Engineer: A tryptophan sits in one strand of the site on our target, an NFACT RNA-binding domain-containing protein from a viral metagenome.

The target reads: MKIEKKHIPSLKQDIDFNIGQNAQDNFDIIDISQPTDIWFHLQGTSSCHVIAIIPENMKLDKKQKKQIITQGALICKQNSKAKSQQNVNIIYSEIQNIEKTTIPGQVIVHQQKTICI

The starting nanobody reads: QVQLVETGGGSVQAGDSLTLSCAASERVSSFNVLGWYRQVPGKEREPVAALNLLLEASNYADSVEGRFTISRDNAKNTMYLRMSSLKPEDTAVYYCAAIRSLGRGSPYTYWGQGTQVTVSS

The predicted pose of the binder on its target:
């Protein structure tokens, strides 16, 4: 897995983002994540999995959550074949809503949300 | 109760193309992931293609990427595997699969009966 650290201005601290490097690694980073960590994937094309690591017991306001989601979506896009495209849709959801399947890297996503970047 | 039926298998020459079809007894859009697996005698069944319907993304085994394409037709309740540039090592029994969450812990996989693909050099 790869790790990117991003400063979140409204939080005044850094958040780590774990990035899967292959289908098995995409599963492995899910297994080490907490239920409230945020998972990201491109919609419409194959994609690495990206997970924002939310410090335990941290309560996020709307602005803080939006900034974290925007950074996770940008990281997901930048690590994809769509990195230079406009208006790319990114699916995100908390890890507790992610169900692994028997096909490596393939997940079922519940309670999904979308951000366009 | 869910039934998947493969058709389109057969014997071909190396370099040929072949399209497998899998008819489902219910709407393919009711599943979360559609897939194709293959099995060579004496080996485990392996995934070769998957289509994640929510994510709208396809993934392939390295050995078939660029040669195989998974797709579906919702109106016909059918998924497909288009196989091009076939090689003798693609010889196997091919199974379609449909995966759906049953709500707790492990998604359930529905299987077809399999169709033989044989590629001669």
């Amino acid at each position: 897995m790869k790790i990117e650290k991003k400063h979140i201005p409204s939080l005044k601290q850094d958040i780590d983002f774990n990035i899967g490097q292959n289908a098995q690694d995409n599963f492995d980073i899910i297994d080490i994540s907490q239920p409230t960590d945020i998972w990201f994937h491109l919609q419409g094309t194959s994609s690495c999995h990206v997970i924002a690591i939310i410090p335990e017991n941290m309560k996020l306001d709307k602005k803080q959550k939006k900034q974290i989601i925007t950074q996770g979506a940008l990281i997901c896009k930048q690590n994809s074949k769509a990195k230079s495209q406009q208006n790319v849709n990114i699916i995100y959801s908390e890890i507790q809503n992610i169900e692994k399947t028997t096909i490596p890297g393939q997940v079922i996503v519940h309670q999904q949300k979308t951000i366009c970047i | 109760q869910v039934q998947l039926v493969e058709t389109g298998g057969g014997s071909v020459q190396a370099g040929d193309s072949l399209t497998l079809s899998c008819a489902a007894s219910e709407r393919v859009s009711s599943f979360n992931v559609l897939g194709w697996y293959r099995q060579v005698p004496g080996k485990e069944r392996e995934p070769v293609a998957a289509l994640n319907l929510l994510l709208e993304a396809s993934n392939y085994a390295d050995s078939v990427e660029g040669r195989f394409t998974i797709s579906r037709d919702n109106a016909k309740n059918t998924m497909y595997l288009r196989m091009s540039s076939l090689k003798p090592e693609d010889t196997a029994v091919y199974y379609c699969a449909a995966i759906r969450s049953l709500g707790r812990g492990s998604p359930y996989t529905y299987w077809g009966q399999g169709t033989q693909v044989t590629v001669s050099s």

Analyst: Every structure and outcome here is computed, with none measured in an experiment. Numbering is sequential along each chain, rather than by an antibody scheme, and swaps are always in the binder.

Engineer: How does I99L fare? That CDR3 isoleucine rests against target T101 and I103.

Analyst: Predicted affinity falls sharply. Leucine keeps both partners, but binder Y37 and A50 lose I103, and binder S101 loses its hydrogen bond to target E99. The different branching probably shifts the surrounding fit.

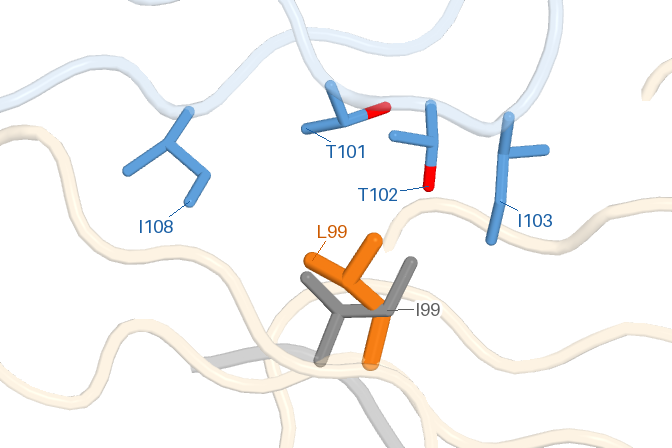
I99L near target T101 and I103, with the old side chain gray, the new one orange and target residues blue. Here and below, any dashes link polar atoms that lie close in one sampled model; the discussion ignores those that don't recur across predictions.

Engineer: What about L55W, S101I and G105N together? L55 nestles against target W39, H41 and I91, S101 bonds to target E99, and G105 grazes it.

Analyst: This mutant is a far poorer predicted binder, with no reliable placement on the target. Tryptophan may be too bulky for the leucine's niche, but the swaps can't be judged separately.

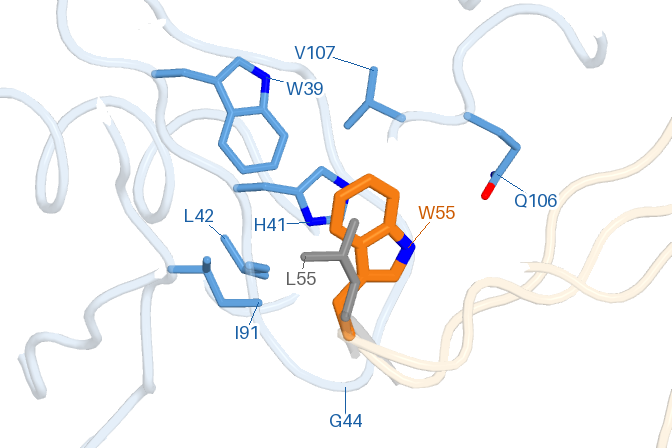
L55W beside target W39, H41 and I91.

Engineer: And N52K, L55N and P107E? N52 hydrogen-bonds to target Q106 and the V107 backbone, L55 fills that niche, and P107 lies along target E99, K100, T101 and I108.

Analyst: It underperforms badly in silico, and its position is uncertain. Lost hydrogen bonds, lost hydrophobic contact or a negative charge beside target E99 could each contribute.

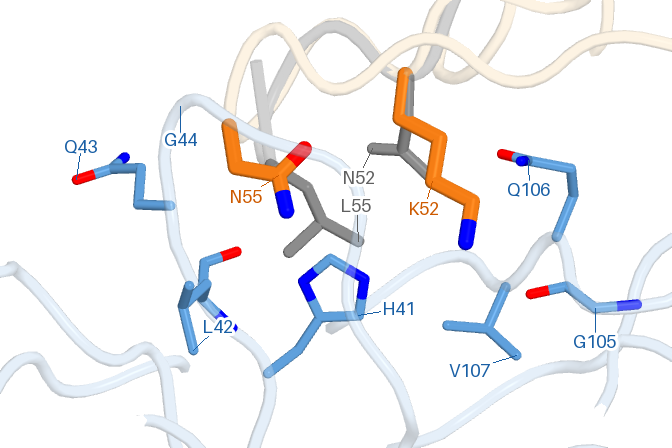
L55N and N52K overlaid on the earlier pose, near target H41, G44 and Q106.

Engineer: What does P107N do to that same stretch?

Analyst: Predicted affinity rises, making this the current lead. Asparagine hydrogen-bonds to target E99 through both backbone and side chain, and to the target K100 backbone, though binder S101 loses its E99 bond. Proline has no hydrogen-bond donor, so adding donors likely suits this strand.

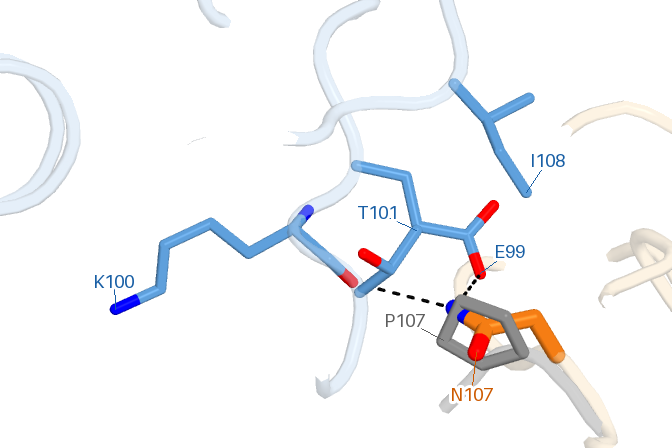
P107N with target E99, K100, T101 and I108.

Engineer: How about A50I, N52M and S106R? A50 touches target I103 and Q106, N52 bonds to target Q106 and V107, and the S106 backbone bonds to target E99.

Analyst: The mutant is a much poorer predicted binder and can't be placed with confidence. Isoleucine may crowd the alanine's space, and methionine can't replace the amide's bonds, but neither is tested alone.

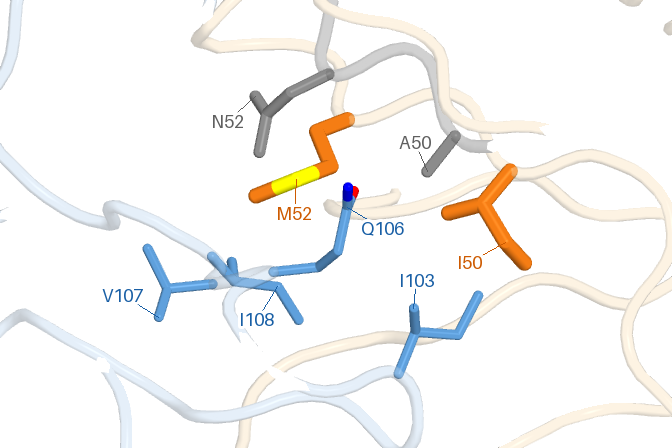
N52M and A50I near target I103, Q106 and V107.

Engineer: Take L54V, E56N and R100Y. L54 contacts target V109 and Q112, with a backbone bond to Q43. E56 leans on target Q43 and makes backbone bonds with G44 and T45, while R100 brushes target I108.

Analyst: Predicted affinity falls steeply. Valine keeps only target V109, asparagine just skims G44 and T45, and tyrosine finds no steady partner. Losing those backbone bonds plausibly loosens CDR2.

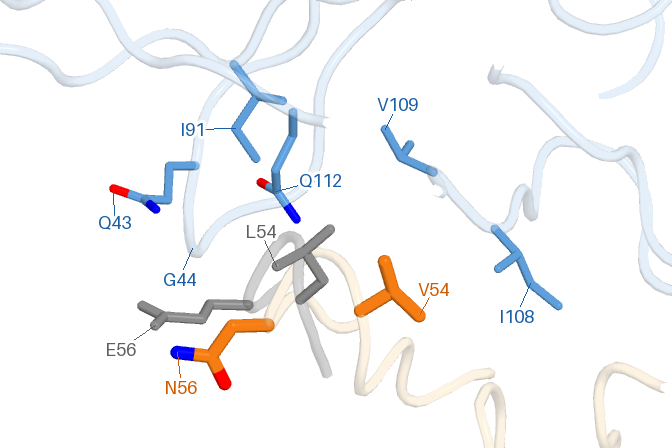
L54V and E56N near target Q43, G44, V109 and Q112.

Engineer: What of G105R, where glycine only grazes target E99?

Analyst: Predicted affinity is about level, so the current lead stays. Arginine also just grazes E99, apparently forming no salt bridge despite the opposite charges.

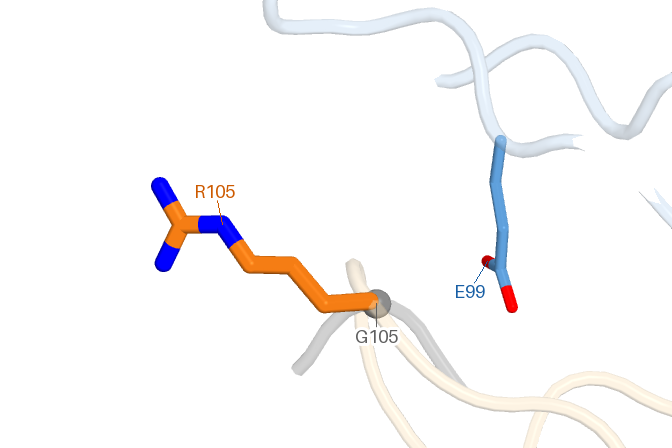
G105R beside target E99.

Engineer: And N52G, I99T and S101G? N52 bonds to target Q106 and V107, I99 touches target T101 and I103, and S101 meets target I108.

Analyst: This one underperforms heavily in silico, without a dependable docked structure. Every swap shrinks a contacting side chain, so the combined loss may be too great.

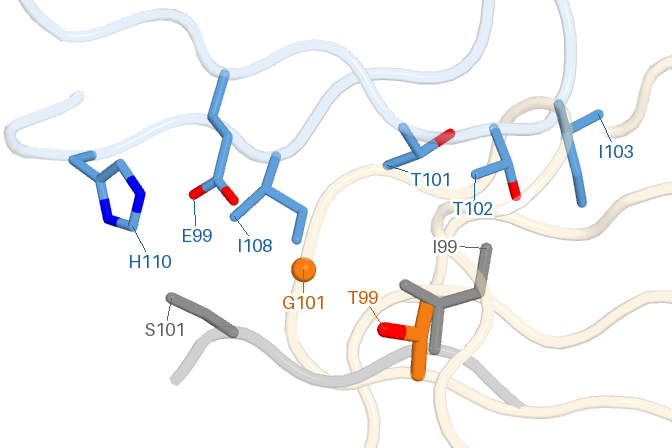
I99T and S101G overlaid on the earlier pose, near target T101, I103 and I108.

Engineer: How does L54I do, given leucine's hold on target Q43, V109 and Q112?

Analyst: It is a poorer predicted binder. Isoleucine trades those contacts for target I108. Like valine, it branches next to the backbone and lacks the Q43 bond, suggesting that shape matters here as well as hydrophobicity.

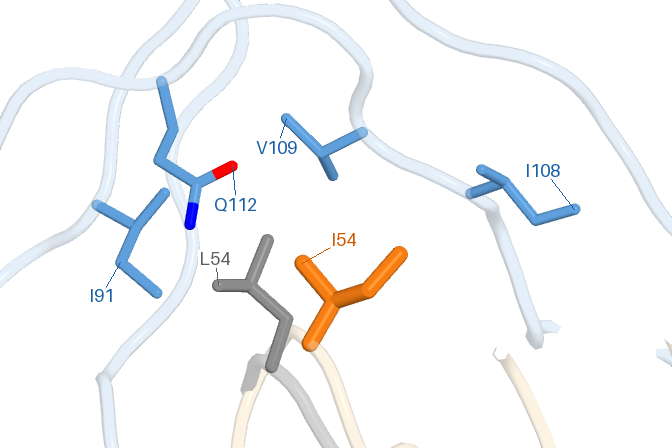
L54I among target I91, I108, V109 and Q112.

Engineer: What happens with T109S? The threonine has only a glancing contact with target T102.

Analyst: Predicted affinity falls a long way. Serine still brushes T102. Elsewhere, binder A50 loses target I103, binder N107 sits less closely against target E99, and binder P47 meets target P104. These shifts don't readily explain so large a drop.

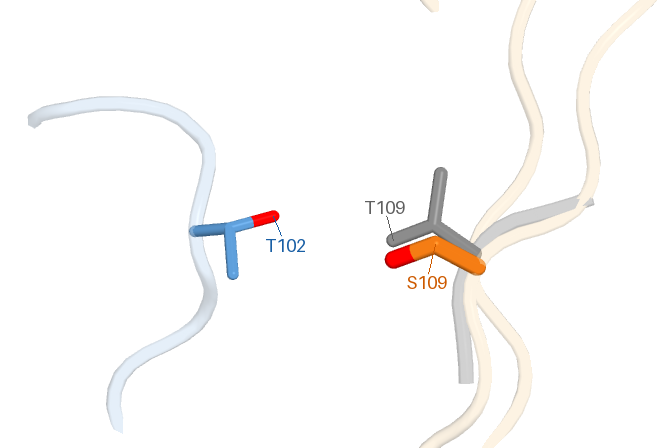
T109S near target T102.

Engineer: And N59D, where asparagine hydrogen-bonds to target Q106?

Analyst: It outperforms in silico and becomes the current lead. Aspartate keeps Q106 and adds a hydrogen bond to target S46. A carboxylate is a strong acceptor, which probably suits these neighboring donors.

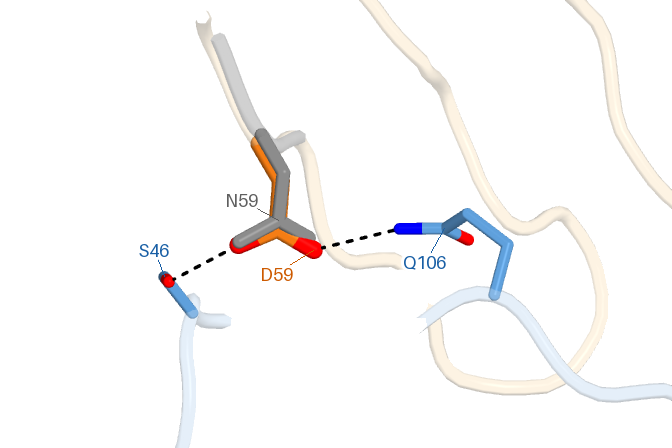
N59D with target S46 and Q106.

Engineer: On this background, what does G105R do? The glycine still just skims target E99.

Analyst: Predicted affinity holds roughly steady, and the swap isn't kept. Arginine now hydrogen-bonds to the backbone of target Q96 and I98. Perhaps those bonds only offset the cost of ordering a long, flexible side chain.

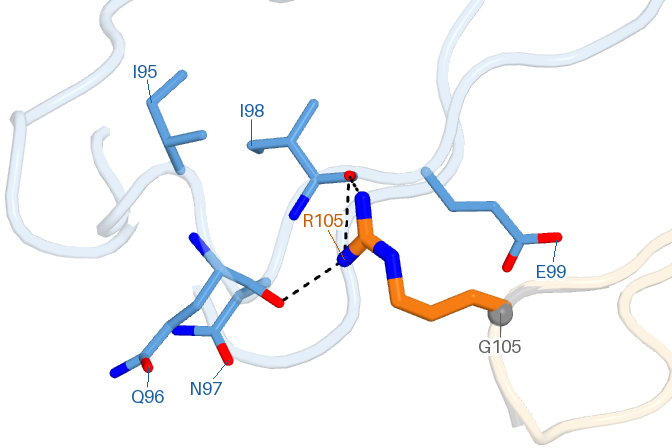
G105R near target Q96, I98 and E99.

Engineer: What about V28I, in CDR1, where valine has no lasting target contact?

Analyst: It performs about the same in silico, so valine stays. Isoleucine makes no lasting contact either, which likely explains the tie.

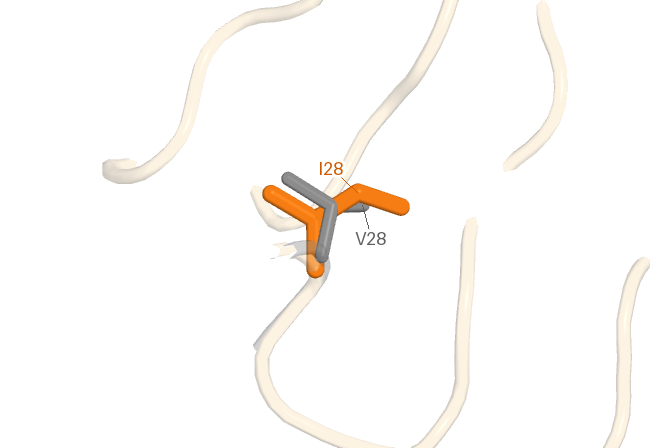
V28I, with no target residue close enough to draw.

Engineer: And S106T? The serine's backbone bonds to target E99.

Analyst: It is a comparable predicted binder and isn't carried forward. Threonine keeps the bond, as one might expect when the backbone makes it.

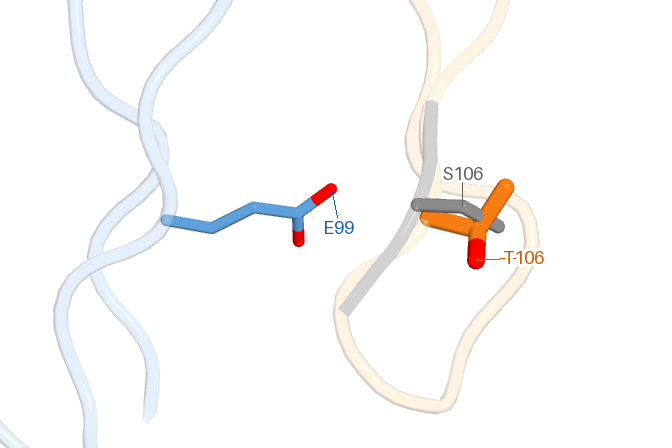
S106T beside target E99.

Engineer: How does E56Y fare? Glutamate lies against target Q43 and makes a backbone bond with G44.

Analyst: It underperforms by a wide margin in silico. Tyrosine only skims target Q43, G44 and T45, and the bond is gone. Asparagine also lost it, so glutamate may help position this backbone.

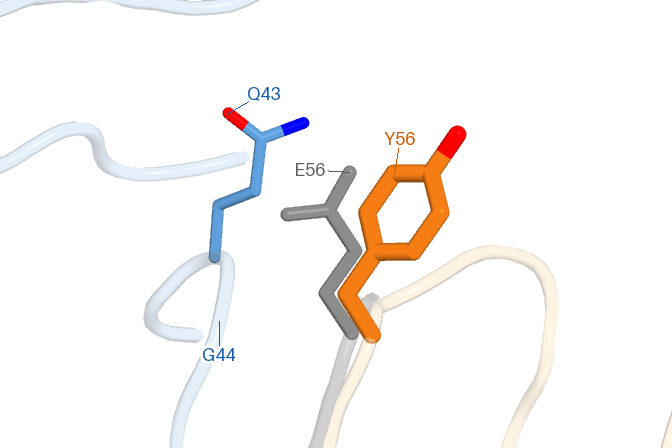
E56Y near target Q43 and G44.

Engineer: Consider L54V, G105R and N107P. L54 holds target Q43, V109 and Q112, G105 brushes target E99, and N107 bonds to target E99 and K100.

Analyst: Predicted affinity falls. Valine retains only target V109, arginine hardly reaches E99, and proline keeps contact without hydrogen bonds. Binder E56 and S106 also lose their backbone bonds. Since G105R alone is neutral, the other swaps are the likelier causes.

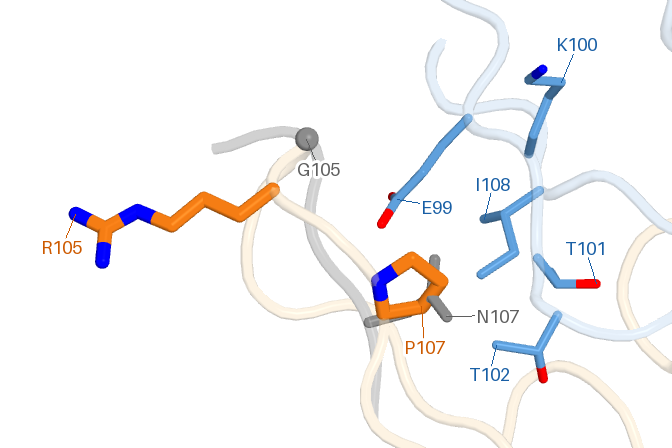
N107P and G105R near target E99, K100 and T101.

Engineer: What about L53I, G105M and Y108T? Neither L53 nor Y108 steadily touches the target, and G105 grazes target E99.

Analyst: This mutant is a better predicted binder and becomes the current lead. Methionine settles against target I98 and E99, the other new residues make no steady contact, and binder T109 loses a hydrogen bond to target T102. Methionine's nonpolar contact is a plausible reason, but the other swaps could be shaping the loops.

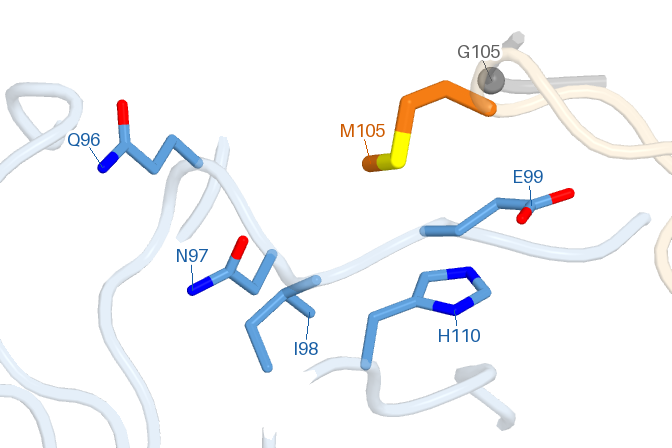
G105M near target I98 and E99.

Engineer: Which design comes out best overall?

Analyst: That one, carrying L53I, N59D, G105M, P107N and Y108T. It is a far better predicted binder than the start, with a confidently modelled interface.

Its sequence is: QVQLVETGGGSVQAGDSLTLSCAASERVSSFNVLGWYRQVPGKEREPVAALNILLEASDYADSVEGRFTISRDNAKNTMYLRMSSLKPEDTAVYYCAAIRSLGRMSNTTYWGQGTQVTVSS

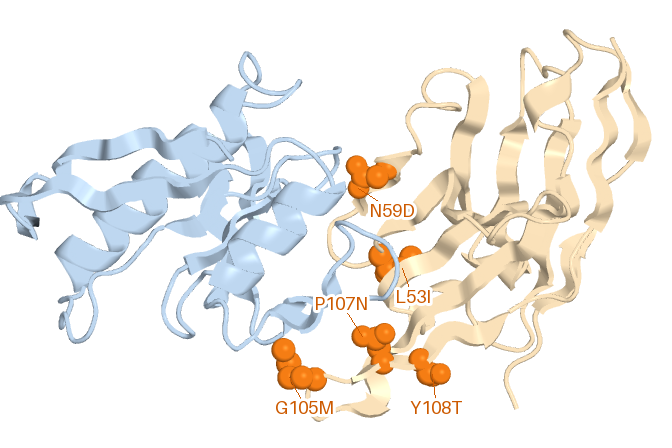
The final complex, with the target pale blue, the binder pale orange and side chains that differ from the start as orange spheres.

Engineer: So what does this target want from a binder?

Analyst: In CDR2, the predictions favor leucine at 54 against target V109 and Q112, glutamate at 56 along target Q43 and G44, and aspartate at 59 bridging target S46 and Q106. They also support keeping A50, N52 for its hydrogen bonds, and L55 against target W39, H41 and I91, though these change only in combinations.

In CDR3, they favor isoleucine at 99 against target T101 and I103, asparagine at 107 bonding to target E99 and K100, and threonine at 109. Methionine at 105 may add useful contact with target I98, while arginine there brings no predicted gain.

They disfavor proline at 107, tyrosine at 56, and even the seemingly mild I99L, L54I and T109S. The modelled site rewards well-placed hydrogen bonds and hydrophobic side chains of just the right shape.